The binder covers a patch of β-strands on GrlR, a negative regulator of type III secretion from Alphaproteobacteria. This surface mixes small hydrophobic side chains with threonines and charged residues, and a loop adjoins it. The binder is a nanobody.

Target sequence: MLPDGRYSAWFRIPDKEGMGIITLADGRLSGGDTVIAYSGSYIQNGDAFTATIATRRHADGQPTIFGIDEVEIDLVGTSKTTTASCRGVVKQRPDVPFEVVLVRMEG

Starting nanobody: QLQLVESGGGLVQAGGSMRLSCAASGTGYISWVGWHRQAPGKQRELVAKIFGGRPSYDDSVKGRFTISRDNTKNTVYLQMNSLKVEDTAVYYCAAIFAYDPLNEYWGQGTQVTVSS

Folding the sequences together gives this model.
């Protein structure tokens, strides 16, 4: 199970990639990058990690790697103490394979 | 060899009902499951899903379609009521299993044709 804390989120689709910072605490997920904010919830059961995430633009800049500022994302993944590897299903782009790796940040 | 097998499609008159089934050939907990459809010349769209124990629906089918699953049979259903001609499409089920979350599995699809 992932402990509460800050994580770097490395995410990609076939020809684009990005990263952001998220905070996990008490089943709530928040974070973003310099342009897009993330919010959502997550559940952990043993090594299983699942999350639902919504994105919103909060600043001028490039769109998301999906070409849309506001998407809803379901993450399904497996965690270890410091990392999680996830596949995402993007509601607005269900045709696009999406992968995310979370890596715990040390303060 | 894991497979998803859709069944239940066919021809139905507008206003009618139809139930699609999606059976997984293996065992394992399904973390995410959904029904997609693709009409001729259009992009594939997600019409219904179950994730975190909660169903959700595209606005175009809300109130008419119901997704459910039978955990004892490893089978997912799509009940389609008040069918319209615009619901005509090939319907696909897709699933992500907890033991292999980086792979999304797809069925081959089942044709639903709604005649006026």
């Amino acid at each position: 199970m992932l402990p509460d804390g800050r994580y770097s989120a490395w995410f990609r689709i076939p020809d684009k990639e990005g990263m952001g910072i998220i905070t996990l605490a008490d089943g709530r997920l928040s974070g973003g990058d310099t342009v897009i904010a993330y919010s959502g919830s997550y559940i952990q059961n043993g090594d299983a990690f699942t999350a639902t995430i919504a994105t919103r633009r909060h600043a001028d800049g490039q769109p998301t790697i999906f070409g849309i500022d506001e998407v809803e994302i379901d993450l399904v993944g497996t965690s270890k103490t410091t990392t999680a590897s996830c596949r995402g299903v993007v509601k607005q782009r269900p045709d696009v394979p999406f992968e995310v790796v979370l890596v715990r940040m040390e303060g | 060899q894991l497979q998803l097998v859709e069944s239940g499609g066919g021809l139905v008159q507008a206003g009618g009902s139809m139930r699609l089934s999606c059976a997984a050939s293996g065992t394992g907990y399904i973390s995410w499951v959904g029904w997609h459809r693709q009409a001729p010349g259009k992009q594939r769209e997600l019409v219904a899903k179950i994730f975190g124990g909660r169903p959700s629906y595209d606005d175009s089918v809300k109130g008419r379609f119901t997704i459910s699953r039978d955990n004892t049979k490893n089978t997912v259903y799509l009940q389609m009521n008040s069918l319209k001609v615009e619901d005509t499409a090939v319907y696909y089920c897709a699933a992500i299993f907890a033991y292999d979350p980086l792979n999304e599995y797809w069925g081959q699809g089942t044709q639903v044709t709604v005649s006026s």

At the outset, target V76 is surrounded by side chains from the nanobody's three binding loops, CDR1, CDR2 and CDR3. Target D74 forms a hydrogen bond with binder W32 and a salt bridge with binder K49. CDR3 lies against target R87, and the binder's framework residue L46 rests on target P94.

All structures and shifts in binding described here come from a computer model's assessment of predicted interfaces, not from measurement. Each step makes a change to the baseline, the best design up to that point.

## Step 1: F51L

Predicted affinity falls with F51L, in CDR2. The binder's phenylalanine lies across target T50, A51, D74 and V76, whereas the leucine variant has no reliable placement on the target. Leucine is also hydrophobic, so the loss suggests that the breadth of a flat ring matters on these strands. F51 stays.

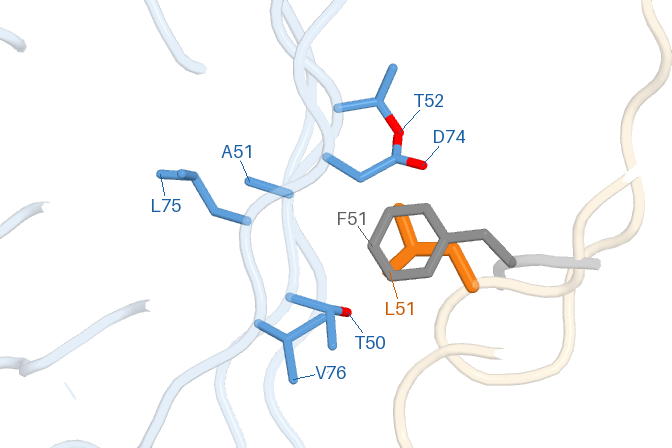
Close-up of F51L, with the old side chain in gray, the new one in orange and target residues, including T50, A51, D74 and V76, in blue. Here and below, any dashes link polar atoms that lie close in one sampled model; the text goes by what most predictions agree on, which may be fewer bonds.

## Step 2: A98W

A98W, in CDR3, is expected to hurt. The alanine only grazes target T78, and with tryptophan the modelled complex becomes uncertain. A light contact need not mean spare room, and the indole may be too large for this site. The baseline keeps alanine.

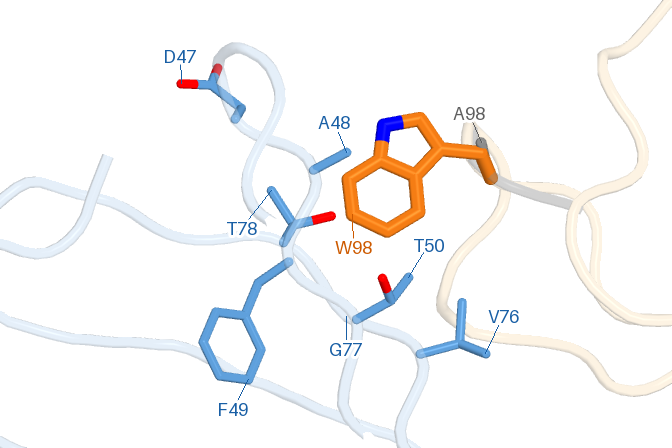
A98W, overlaid on the baseline's pose, near target A48, T50, V76 and T78.

## Step 3: S31W

The CDR1 variant S31W is predicted to bind worse. The small serine sits against target V76, but the variant settles into no dependable orientation. Although tryptophan offers the valine more hydrophobic surface, its bulk may keep the loop from approaching closely. The change is dropped.

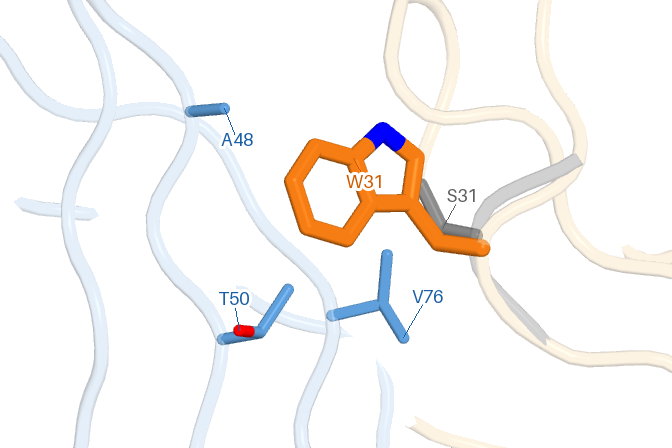
S31W beside target A48, T50 and V76.

## Step 4: I96T

I96T, in CDR3, brings a predicted loss. Isoleucine touches target V76 and R87, while the threonine variant's contacts cannot be assigned with confidence. Threonine keeps the branched shape but is shorter and polar, probably a poorer partner for a valine and the hydrocarbon stem of an arginine. I96 is retained.

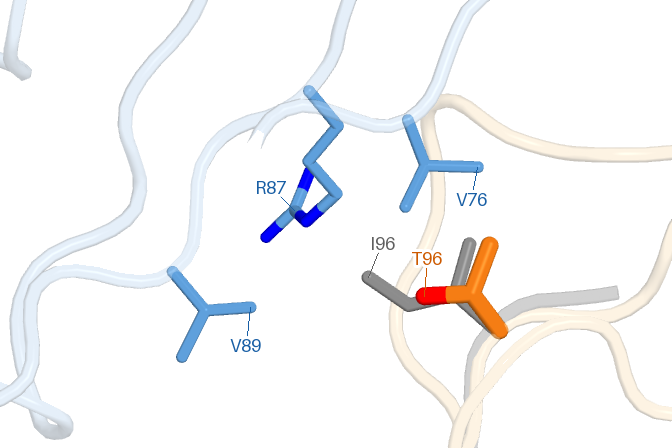
I96T, superimposed on the baseline's pose, with target V76, R87 and V89.

## Step 5: S31Y

With S31Y, the nanobody is expected to be a weaker binder. The serine's contact with target V76 gives way to an ill-defined interface. Tyrosine preserves a hydroxyl but carries it at the end of a large ring, so size may again be the difficulty in CDR1. The baseline is unchanged.

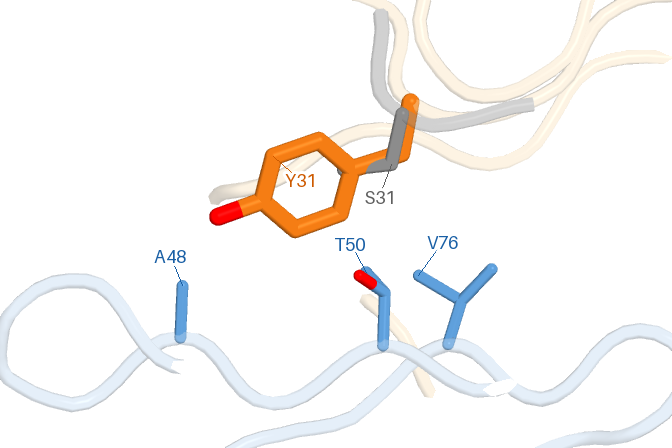
S31Y shown with target A48, T50 and V76.

## Step 6: W32H

W32H, in CDR1, lowers predicted affinity. Tryptophan hydrogen-bonds to target D74 and presses against both D74 and V89; with histidine, no trustworthy arrangement emerges. Histidine can also donate a hydrogen bond, but its smaller ring may be unable to do so while covering the valine. W32 remains.

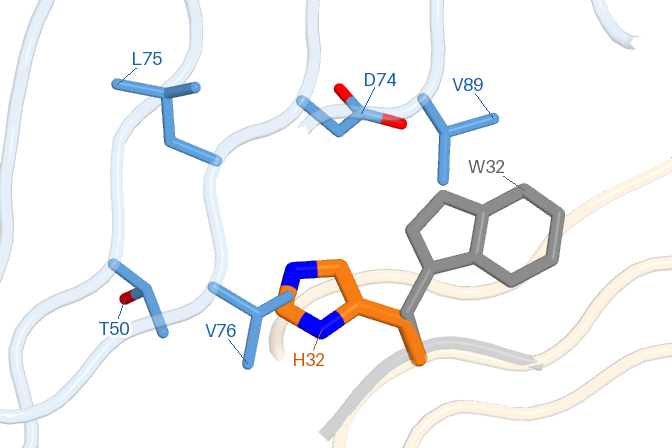
W32H, laid onto the baseline's pose, near target D74, V76 and V89.

## Step 7: S31L

A predicted loss follows S31L. Leucine would ordinarily suit a valine such as target V76, which the serine touches, yet the variant cannot be placed reliably. Hydrophobic character alone does not appear to satisfy this CDR1 position, and the change is set aside.

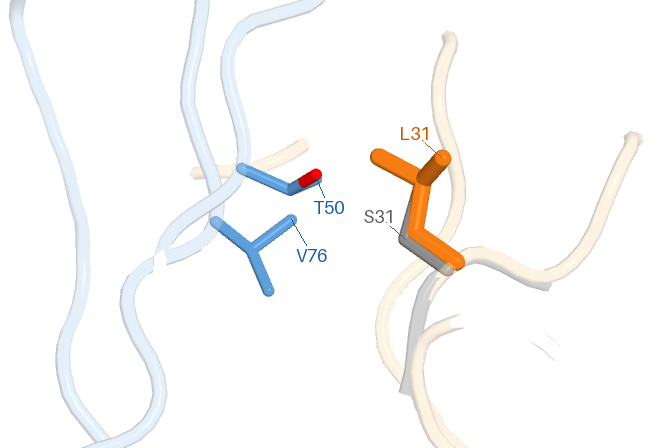
S31L next to target T50 and V76.

## Step 8: S31M

S31M is expected to hurt binding. Where serine meets target V76, methionine leaves the binding geometry unresolved. Its chain is flexible and unbranched, which suggests that rigid shape alone does not account for the losses at this CDR1 position. The starting design is still the baseline.

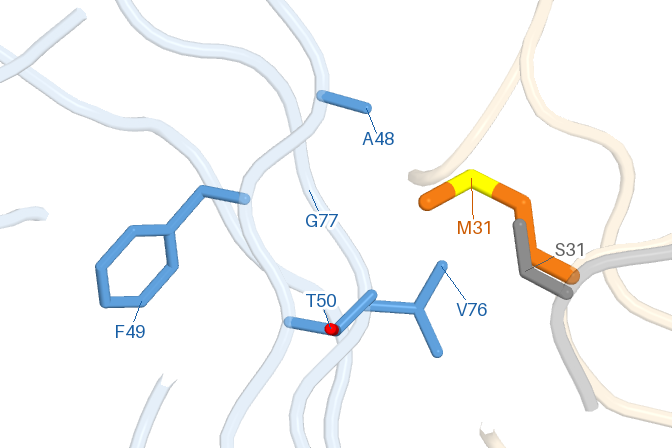
S31M among target A48, F49, T50, V76 and G77.

## Step 9: P101L

The CDR3 change P101L gives a design predicted to bind worse. Proline nestles against target V76 and G77, and the leucine variant has no well-defined fit. Proline's ring restricts the backbone, so replacing it may loosen the loop as well as alter its packing. P101 stays.

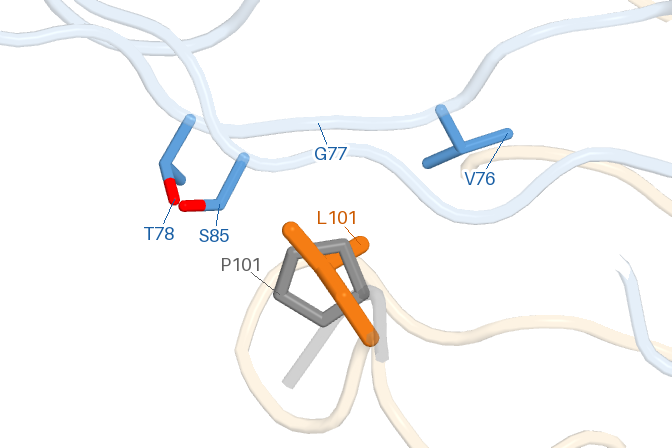
P101L alongside target V76, G77, T78 and S85.

## Step 10: W32Y

Predicted affinity falls with W32Y. The CDR1 tryptophan bonds to target D74 and reaches V89, but the tyrosine variant's position is in doubt. Tyrosine is aromatic and can donate a hydrogen bond, so the particular shape of the indole and the location of its NH probably matter. The baseline keeps tryptophan.

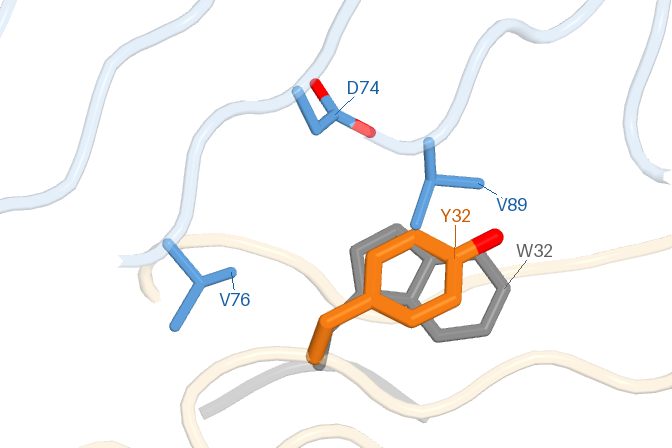
W32Y with target D74, V76 and V89.

## Step 11: P101N

P101N is expected to make a weaker binder. Proline's fit against target V76 and G77 is replaced by an uncertain complex. A polar replacement thus loses ground as the hydrophobic one does, consistent with a role for the ring in shaping CDR3. The change is not kept.

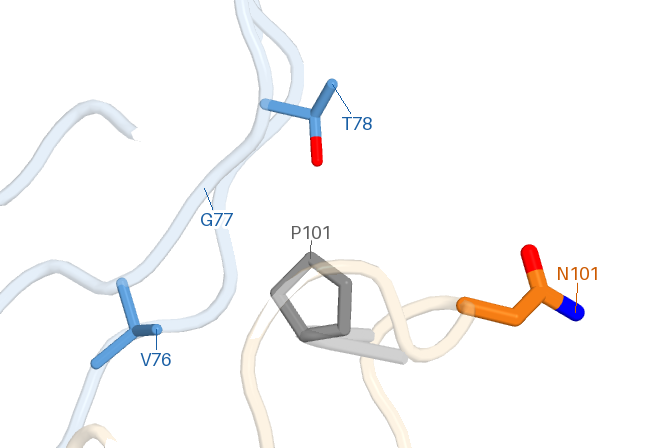
P101N, overlaid on the baseline's pose, beside target V76, G77 and T78.

## Step 12: S31D

S31D brings a large predicted gain and becomes part of the baseline. Aspartate lies against target V76 as serine does, and the differences appear elsewhere. Binder W32 now reaches target V76, and binder A98 meets target A48. Binder P101 gives up its contact with target V76 and gains a backbone hydrogen bond to target R87.

The aspartate's own contact does not explain so large an effect. A short, charged side chain may favor a CDR1 conformation that seats the whole nanobody better, which the larger, more hydrophobic replacements seem unable to do.

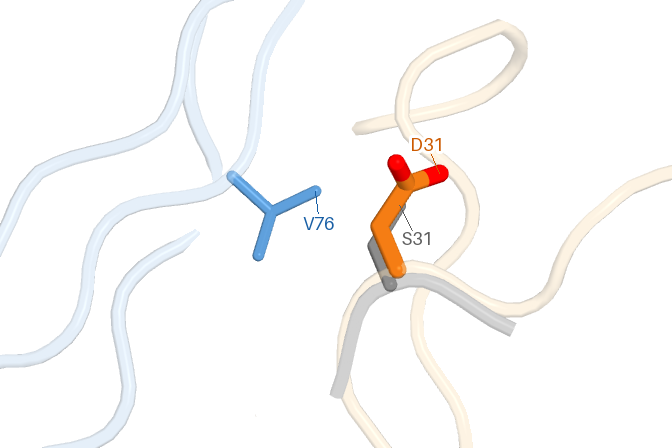
S31D next to target V76.

## Step 13: G52N

Predicted affinity rises with G52N, in CDR2. Glycine makes no consistent contact with the target, whereas asparagine leans on target I43 and hydrogen-bonds to target T50. An amide is a natural partner for a threonine hydroxyl, and these added interactions plausibly account for the gain. N52 joins D31 in the baseline.

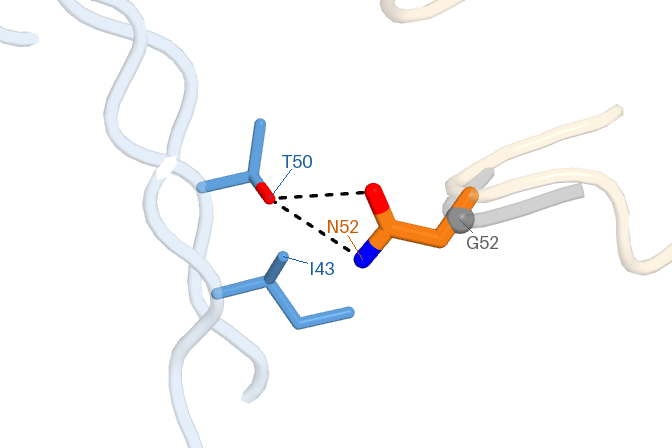
G52N with target I43 and T50.

## Step 14: W32E

The W32E variant is predicted to bind far worse. In the baseline, this CDR1 tryptophan covers target D74, V76 and V89 and hydrogen-bonds to D74; with glutamate, no credible binding mode is found. The change removes the ring and its donor, and would probably bring a negative charge near the target's aspartate. W32 is retained.

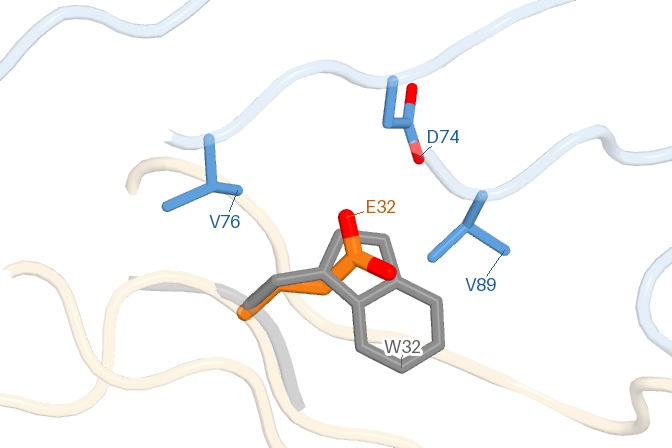
W32E, superimposed on the baseline's pose, near target D74, V76 and V89.

## Step 15: F97T

F97T, in CDR3, leaves predicted affinity about level. Both side chains merely brush target V76. Elsewhere, packing is lost between binder W32 and target V76, binder N52 and target I43, and binder P101 and target S85, without an evident cost. The ring at binder position 97 seems to contribute little, but with no gain the baseline keeps it.

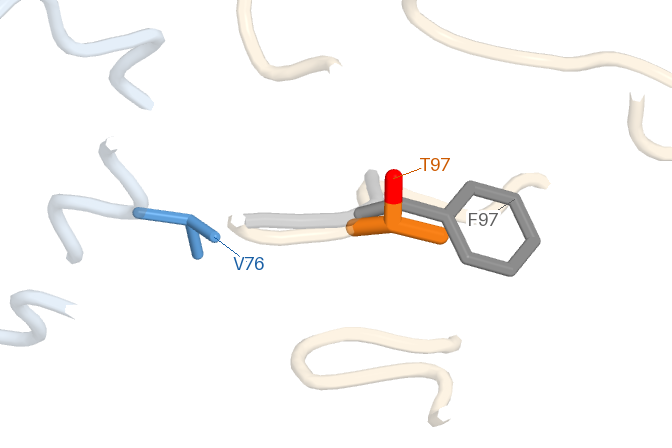
F97T beside target V76.

## Step 16: F51N

F51N causes a large predicted loss. The CDR2 ring spans target T50, A51, D74 and V76, and with asparagine the nanobody cannot be positioned with any certainty. A small polar amide probably replaces neither the ring's area nor its hydrophobicity. The change is discarded.

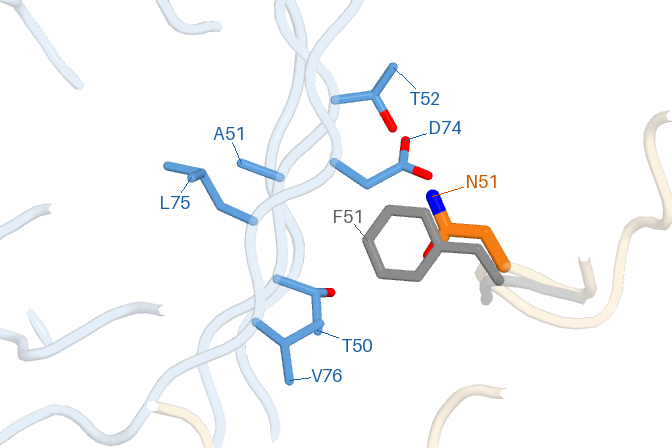
F51N, laid onto the baseline's pose, near target T50, A51, D74 and V76.

## Step 17: N52T

N52T is expected to hurt. Threonine keeps this CDR2 position in contact with target I43 but lacks asparagine's hydrogen bond to target T50. Its hydroxyl lies closer to the backbone and may not reach, suggesting that the bond is part of asparagine's advantage. N52 stays.

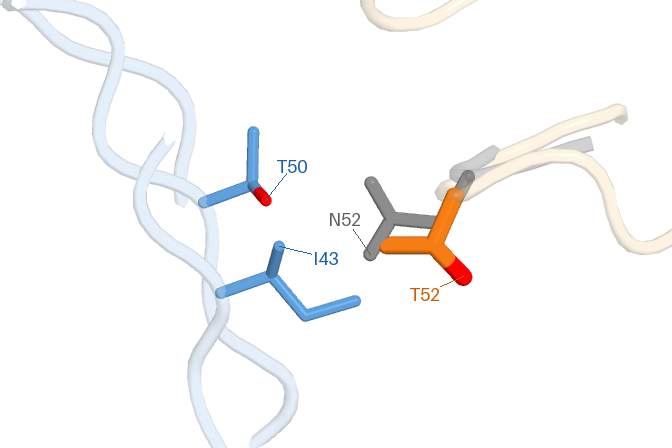
N52T shown with target I43 and T50.

## The resulting interface

The best design in the series is S31D+G52N, which has a confidently modelled interface and is predicted to bind far better than the start.

Final nanobody: QLQLVESGGGLVQAGGSMRLSCAASGTGYIDWVGWHRQAPGKQRELVAKIFNGRPSYDDSVKGRFTISRDNTKNTVYLQMNSLKVEDTAVYYCAAIFAYDPLNEYWGQGTQVTVSS

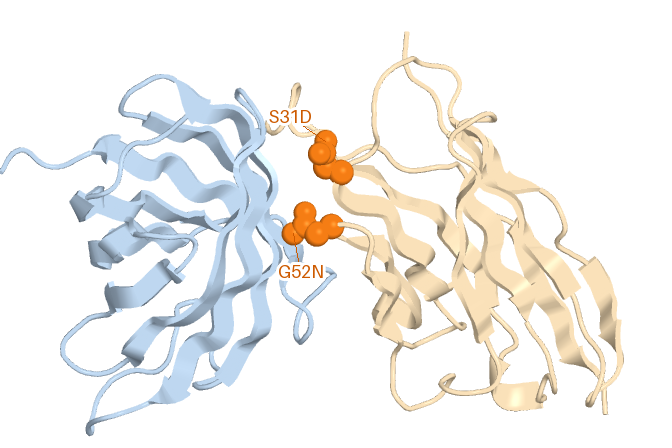
The whole final complex, with the target in pale blue, the binder in pale orange and the side chains changed by S31D+G52N as orange spheres.

The predictions favor a binder that surrounds target V76 with nonpolar surface while giving target D74 polar partners. In the binder, this calls for an indole at position 32 that both packs and donates a hydrogen bond, an aromatic ring at 51 and a hydrophobic side chain such as isoleucine at 96. Binder K49 keeps its salt bridge to target D74, and binder L46 its contact with target P94, though neither position is varied here.

Around this core, compact residues are preferred. Aspartate is the best side chain tried at binder position 31, and asparagine at 52 reaches target T50. In CDR3, A98 and P101 lie close to the strands, with backbone hydrogen bonds joining A98 to target T78, and P101 and L102 to target R87. Binder position 97 accepts either phenylalanine or threonine.

The predictions disfavor large or hydrophobic replacements at binder position 31, a bulky ring at 98, a shorter polar side chain at 52 or 96, and loss of the proline at 101. They weigh most heavily against exchanging the aromatic rings at 32 and 51 for an acid and a small amide, respectively.